# Designing a minibinder against a DUF4262 domain-containing protein

A methionine on a β-strand is the most distinctive residue of this site on the DUF4262 domain-containing protein from Sphingomonas deserti. The starting minibinder, 74 residues long, lays a strand alongside it and gathers hydrophobic side chains around it.

Target sequence: MKETFEKDGSGFTVFMGLDAAPSYLVTYGFFATYGLPEIIVFGDKFMLDTLLRLYNEMIDALENLISFRDDQHWPMKCDGHHVVGRFVEASNVTADRFGDAQFCHQLAGISKPIPAYQLFWPDENGRFPWERGCSEVCRSLQPLLSNRLYEVPTRRHSLRSRLEAIIETFRVRGPRR

Starting binder sequence: MVKIQIEKNGEKVAEKEVPIKDNIITVEFEDIPGAKVRISSDDLPKEKDENGWNVIEFEFMGEDYKLLVKKLEK

Here is the predicted structure of the unmutated complex.
Amino acid sequence: MKETFEKDGSGFTVFMGLDAAPSYLVTYGFFATYGLPEIIVFGDKFMLDTLLRLYNEMIDALENLISFRDDQHWPMKCDGHHVVGRFVEASNVTADRFGDAQFCHQLAGISKPIPAYQLFWPDENGRFPWERGCSEVCRSLQPLLSNRLYEVPTRRHSLRSRLEAIIETFRVRGPRR
Amino acid sequence: MVKIQIEKNGEKVAEKEVPIKDNIITVEFEDIPGAKVRISSDDLPKEKDENGWNVIEFEFMGEDYKLLVKKLEK
């Protein structure tokens, strides 16, 4: 992680949970390097490739100038329904999930709080964990890390050049799935 | 401390020893820069293979992985 941050400016970590524990993908270096929120998306151990796909498609969506906002519908889909994002409440930006991002802030000398943004996928009927009737699996795998309003980074007018750098930095090995 | 062997599509690609911190085992994949797997040591399968390893199977990036985990007793 430290070497990837120093070389590429950012990266991600996949955390695999067993049994009832959720798995997740979380970024590091997004804020320290690009002024963007860190991204987190949850699932189970059978969804690791899906989590990676959603991450890669989000990166592509940033190329089209989609902004980070609470309840933003993103172009990527699960089961024919759009993914929705919400900001993580600051008290939920804990070391057990965001420790790599916290370490990147330490290396960069940043004292600001880490902004974070959670991507949510819906159940097979298009219902999200906060909605009545959402399946138990979908709801239990995706902790609601509470949203907090977070302004889109002021770098919006330079976003294209920053997105190009992000895309080059964040590409995983092999083609997008 | 646990000993980890990583198999990718049936081929051993890494072997390492990693600490258990707060009941969590963290494993990095060399062929996927920035990718880690965190596993609760309390959630390891109870069954062991013929050589005493706990085996965890998963698919990632279209590849079939096995993590073989053995606690190092002191």

Every structure and binding outcome here is computed, and none is measured.

The methionine is the target's M16. The binder's fourth strand hydrogen-bonds to the backbone of target V14 and M16, while its fifth strand and the following loop face a target helix carrying L48, D49 and L52. Each variant is made from the best design so far and compared with it.

## P33Q

The binder's P33 sits in a loop and grazes target T4. The variant is predicted to bind about as tightly as the starting design, which stays in place. Glutamine brushes target T4 and F12, contacts probably too light to matter.

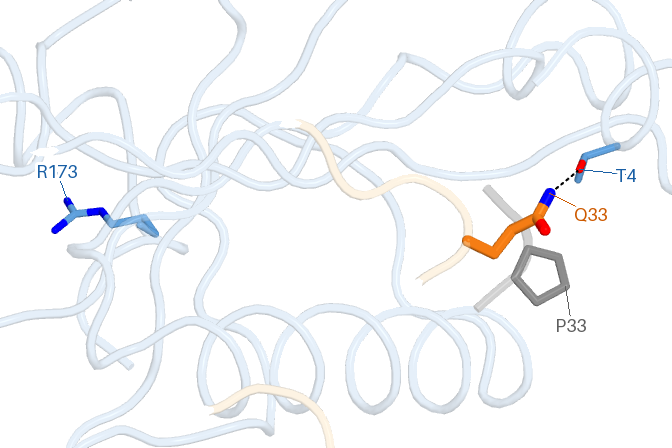
P33Q beside target T4 and R173, with the old side chain gray, the new one orange and target residues blue. Each close-up shows one of several predicted models, with close polar atoms joined by dashes; the text goes by what most predictions agree on, which may be fewer bonds.

## E59Q

The binder's E59, on the fifth strand, lies close to the like charge of target D49. With E59Q, predicted affinity stays about where it was, and the replacement is not kept. The neutral amide lightly touches target L48 and D49. Removing the repulsion alone apparently gains little.

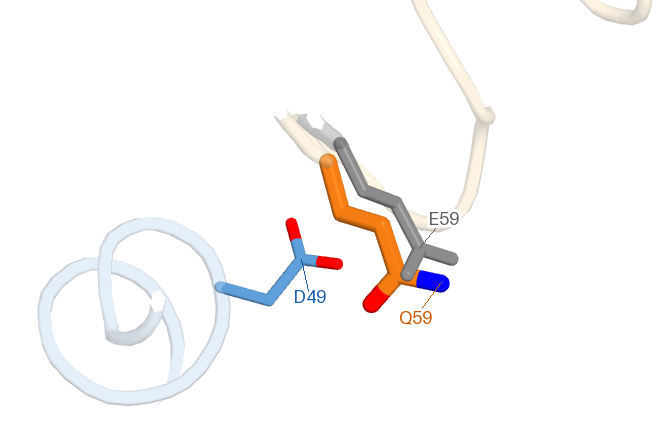
E59Q beside target D49.

## R38K and I39K

On the binder's fourth strand, R38 rests against target F15, pairs with the backbone of M16 and hydrogen-bonds to the backbone of D96. Its neighbour I39 contacts target M16 and L18. Together the replacements are predicted to destabilize the complex, and they are dropped. The variant cannot be placed reliably on the target. A lysine at 39 would bring charge into a hydrophobic patch, a plausible cause that this pair alone cannot establish.

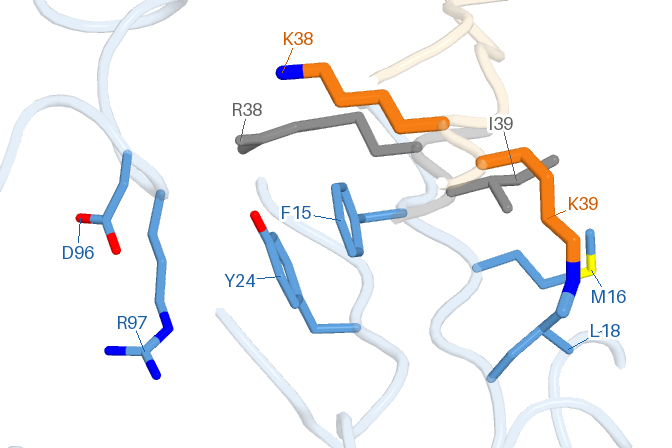
R38K and I39K with target F15, M16, L18, Y24, D96 and R97.

## A35K and D43T

The binder's A35, on the fourth strand, grazes target F12. Its loop residue D43 lies against target L18, near the like-charged D19. The predicted effect of the pair is a reduction in binding, so neither is kept. The binding geometry becomes uncertain, leaving no contacts from which to assign the cause.

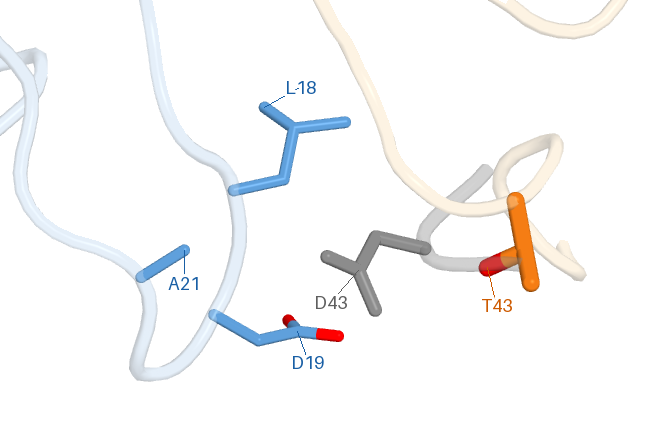
D43T near target L18, D19 and A21, with the variant laid onto the earlier design's pose.

## F60Q

The binder's F60, on the fifth strand, nestles against target V14, L48 and L52. Taken alone, F60Q is expected to weaken binding, and it is set aside. No dependable arrangement of the complex emerges. A polar amide probably suits these hydrocarbon side chains poorly, since they offer it no hydrogen bonds.

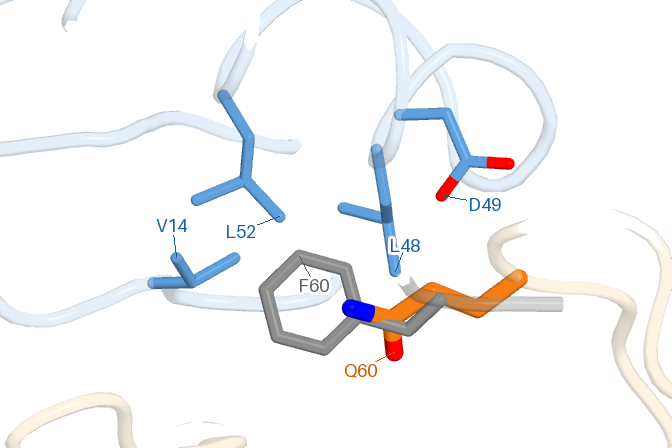
F60Q with target V14, L48, D49 and L52.

## R38K

The binder's R38, which contacts target F15 and the backbones of M16 and D96, is now replaced by itself. This variant is predicted to bind more tightly and becomes the best design so far.

Lysine lies across target T13 and F15, pairs with the backbone of both V14 and M16, and forms a salt bridge with D100. The binder's K36 also gains a backbone hydrogen bond to target F12. The shorter basic side chain seems to reach the aspartate while letting the strands pair more fully. This points to I39K as the problem in the earlier pair.

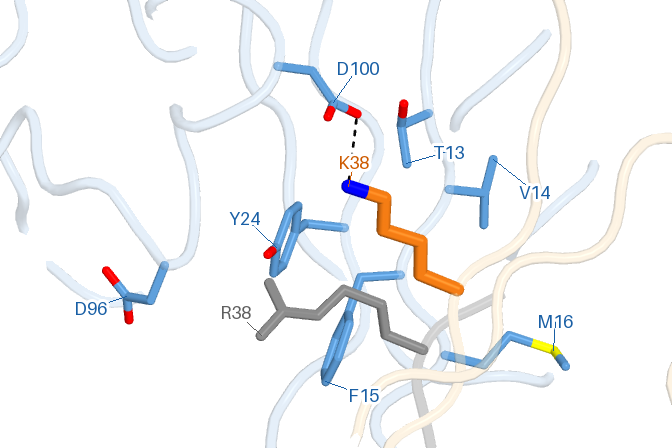
R38K with target T13, V14, F15, M16, Y24, D96 and D100.

## I39V and F60L

In the current design, the binder's I39 contacts target M16, and F60 contacts target L48 and L52. With these replacements, predicted affinity rises, and both are carried forward.

V39 now meets target L18, which the binder's D43 leaves, and L60 only skims target L48, D49 and L52. Smaller hydrophobic side chains may let the binder settle more comfortably, but the contacts do not clearly explain the gain, and neither replacement can take the credit alone.

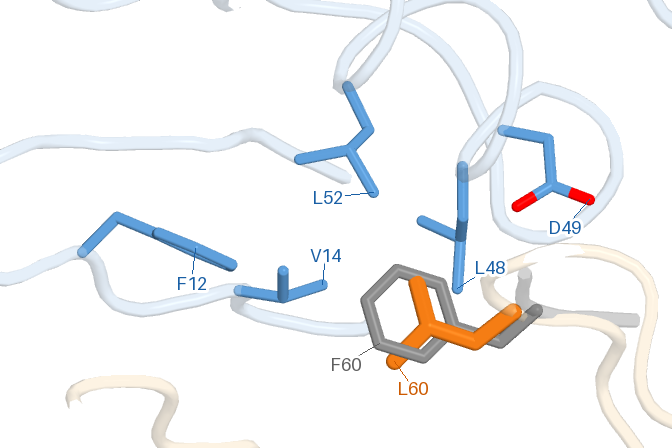
F60L with target F12, V14, L48, D49 and L52.

## F58D

The binder's F58, on the fifth strand, spans target M16 and L48, linking the strand to the helix. F58D is predicted to destabilize the complex severely and is discarded. The model no longer settles on a trustworthy placement. Aspartate removes a broad nonpolar surface and would be costly to strip of water here, which likely accounts for the loss.

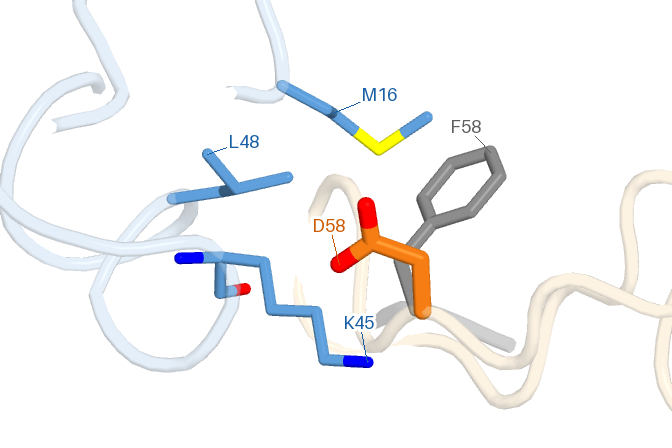
F58D near target M16, K45 and L48, with the variant laid onto the earlier design's pose.

## L60I

The binder's L60 makes light contact with target L48, D49 and L52. The computed effect of L60I is a large reduction in binding, so leucine stays. Isoleucine presses against target L48 only. It is as hydrophobic as leucine, so shape is the likely issue: it branches next to the backbone, whereas leucine and phenylalanine branch farther out and both reach target L52.

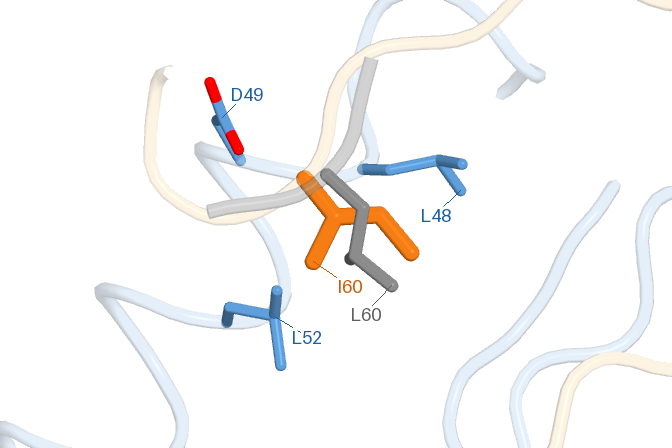
L60I with target L48, D49 and L52.

## K38Q and F58M

The binder's K38 pairs with the target strand and bridges to D100, while F58 contacts target M16 and L48. Taken together, the replacements are expected to weaken binding, and they are not kept.

Q38 preserves the strand contacts but loses the salt bridge, and M58 keeps target M16 but loses L48. Elsewhere in the binder, M61 leaves target L52 and D43 regains target L18. Either replacement could be responsible.

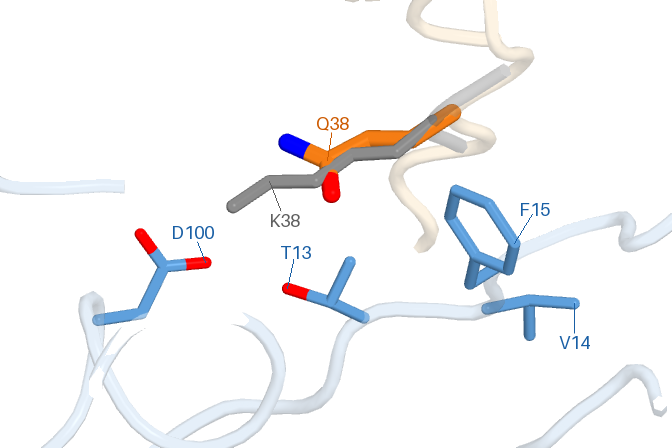
K38Q with target T13, V14, F15 and D100.

## I24E and I56T

The binder's I24, on the third strand, brushes target F15, and I56, on the fifth, contacts target M16 and L18. This variant is predicted to bind far less tightly and is dropped.

E24 has no lasting contact with the target, and T56 retains only L18. The binder's K36 loses its backbone bond to target F12, although D43 returns to target L18. Both replacements make a hydrophobic position more polar, which may disturb the interface or the binder's own fold. Their shares cannot be separated.

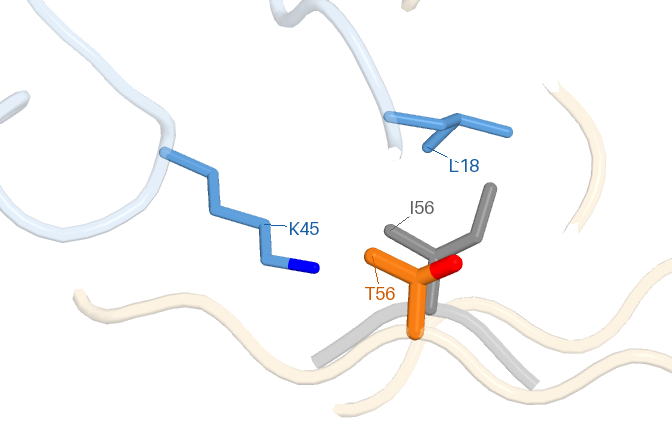
I56T with target L18 and K45, with the old binder laid onto the new pose.

## K36I and E59K

On the binder's fourth strand, K36 pairs with the backbone of target F12 and V14, touches T13 and Y28, and forms a salt bridge with D100. The binder's E59 still sits near target D49. With K36I and E59K, predicted affinity rises, and both join the best design so far.

I36 gives up the salt bridge, keeps the other contacts and adds target M1. K59 lies against target D49. Isoleucine favors strands, and lysine puts an opposite charge beside the aspartate, so either or both may help.

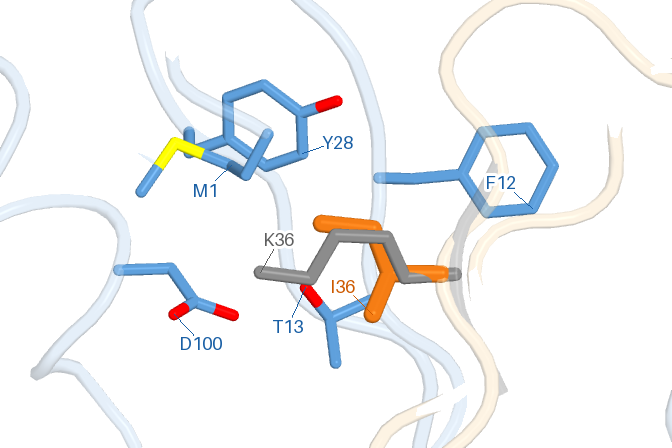
K36I with target M1, F12, T13, Y28 and D100.

## K38L

The binder's K38 covers target T13 and F15, pairs with V14 and M16, and supplies the remaining salt bridge to D100. K38L is predicted to destabilize the complex greatly, so lysine stays.

Leucine keeps the local packing and backbone bonds but cannot form the salt bridge. The binder's D43 regains target L18, while its E28, G34 and I36 lose hydrogen bonds to target M1, Y28 and F12, respectively. Among the residues tried at 38, only lysine is seen bridging to D100, which suggests that this link helps hold the strands together.

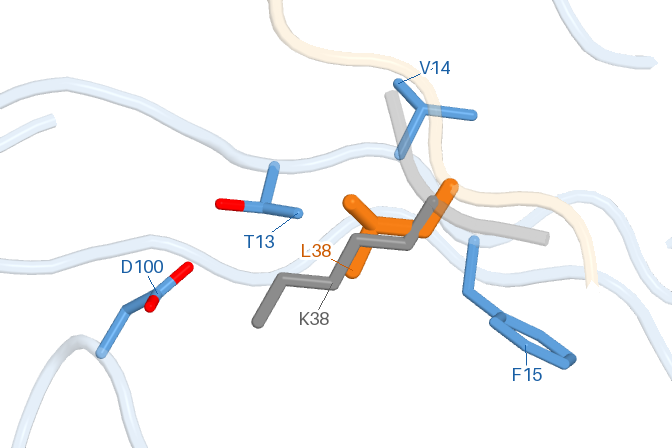
K38L with target T13, V14, F15 and D100.

## V13I

The binder's V13, on the second strand, has no persistent contact with the target. The predicted effect of V13I is an improvement in binding, and it is carried forward. Isoleucine does not engage the target either, so contacts do not explain the result. An effect within the binder's fold is possible.

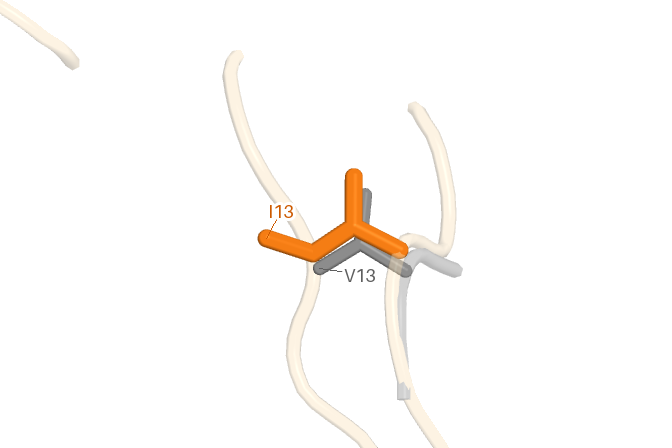
V13I, with no target residue close enough to be drawn.

## Q5I and M61A

The binder's Q5, on the first strand, makes no regular contact with the target. Its loop residue M61 touches target L52 and hydrogen-bonds through its backbone to D49. Taken together, the replacements are expected to tighten binding, and both are kept.

I5 remains off the interface, and A61 keeps the backbone bond while losing target L52. The methionine side chain thus appears dispensable, but no new contact accounts for the gain.

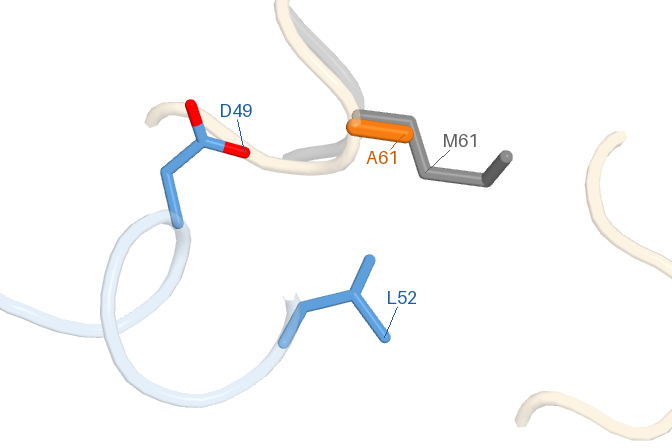
M61A with target D49 and L52.

## S40K

The binder's S40, on the fourth strand, skims target F15. The variant is predicted to bind about as tightly as the best design so far, so serine stays. Lysine lies more fully against the ring, but the extra contact seems to add little.

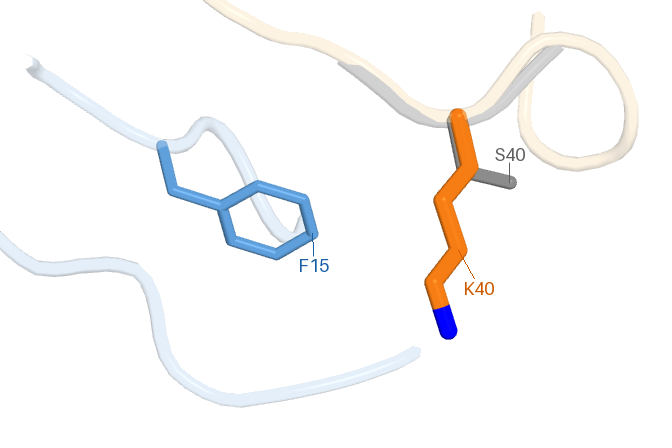
S40K beside target F15.

## I56V

The binder's I56 contacts target M16 and L18. With I56V, predicted affinity is essentially unchanged, and isoleucine is retained. Valine reaches both residues, whereas the similarly sized threonine lost M16 in its paired variant. Nonpolar character may therefore count for more here than an extra carbon.

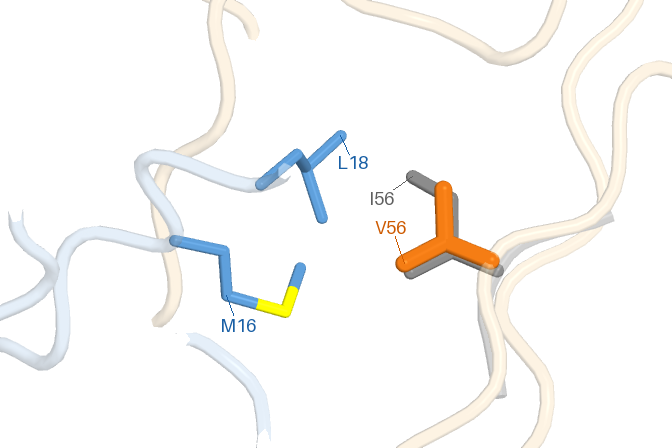
I56V with target M16 and L18.

## I20V

The binder's I20 sits in a loop without sustained target contact. I20V leaves the predicted stability of the complex about the same and is not kept. Valine also stays clear of the target, consistent with a conservative change outside the interface.

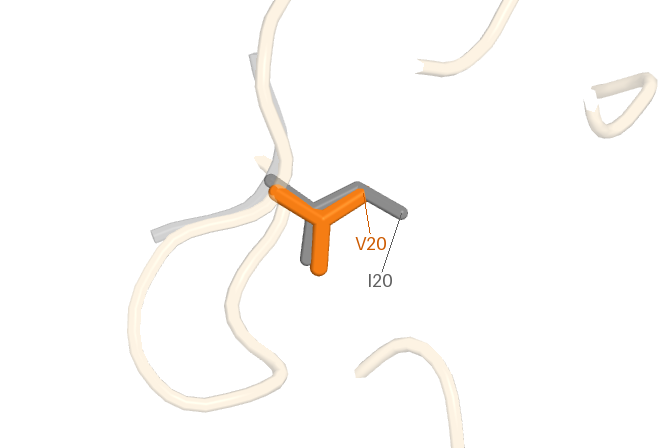
I20V, with no target residue near enough to be shown.

## The final design and what the target wants

The best design overall carries Q5I, V13I, K36I, R38K, I39V, E59K, F60L and M61A. It is predicted to bind far better than the start, with a confidently modelled interface.

Final binder sequence: MVKIIIEKNGEKIAEKEVPIKDNIITVEFEDIPGAIVKVSSDDLPKEKDENGWNVIEFKLAGEDYKLLVKKLEK

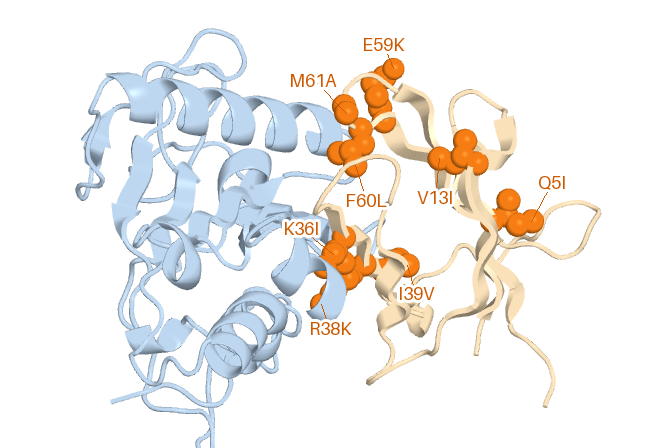
The whole final complex, with the target pale blue, the binder pale orange and side chains that differ from the start as orange spheres.

The predictions favor a binder that pairs with the target strand at F12, V14 and M16, using the backbone of binder positions 34, 36 and 38. Lysine is preferred at 38, where it covers target T13 and F15 and reaches D100. With that bridge present, isoleucine serves at 36, against target T13 and Y28.

Around target M16, L18, L48 and L52, the predictions favor nonpolar binder side chains: valine at 37 and 39, isoleucine or valine at 56, phenylalanine at 58 and leucine at 60. Target D49 is met by the binder backbone at 59, 61 and 62, with lysine suitable at 59 and alanine sufficient at 61.

They disfavor losing the lysine at binder position 38, placing aspartate at 58, and putting glutamine or isoleucine at 60. Charge at 39 and polar residues at 24 and 56 are also suspect, although the evidence for those comes only from paired replacements.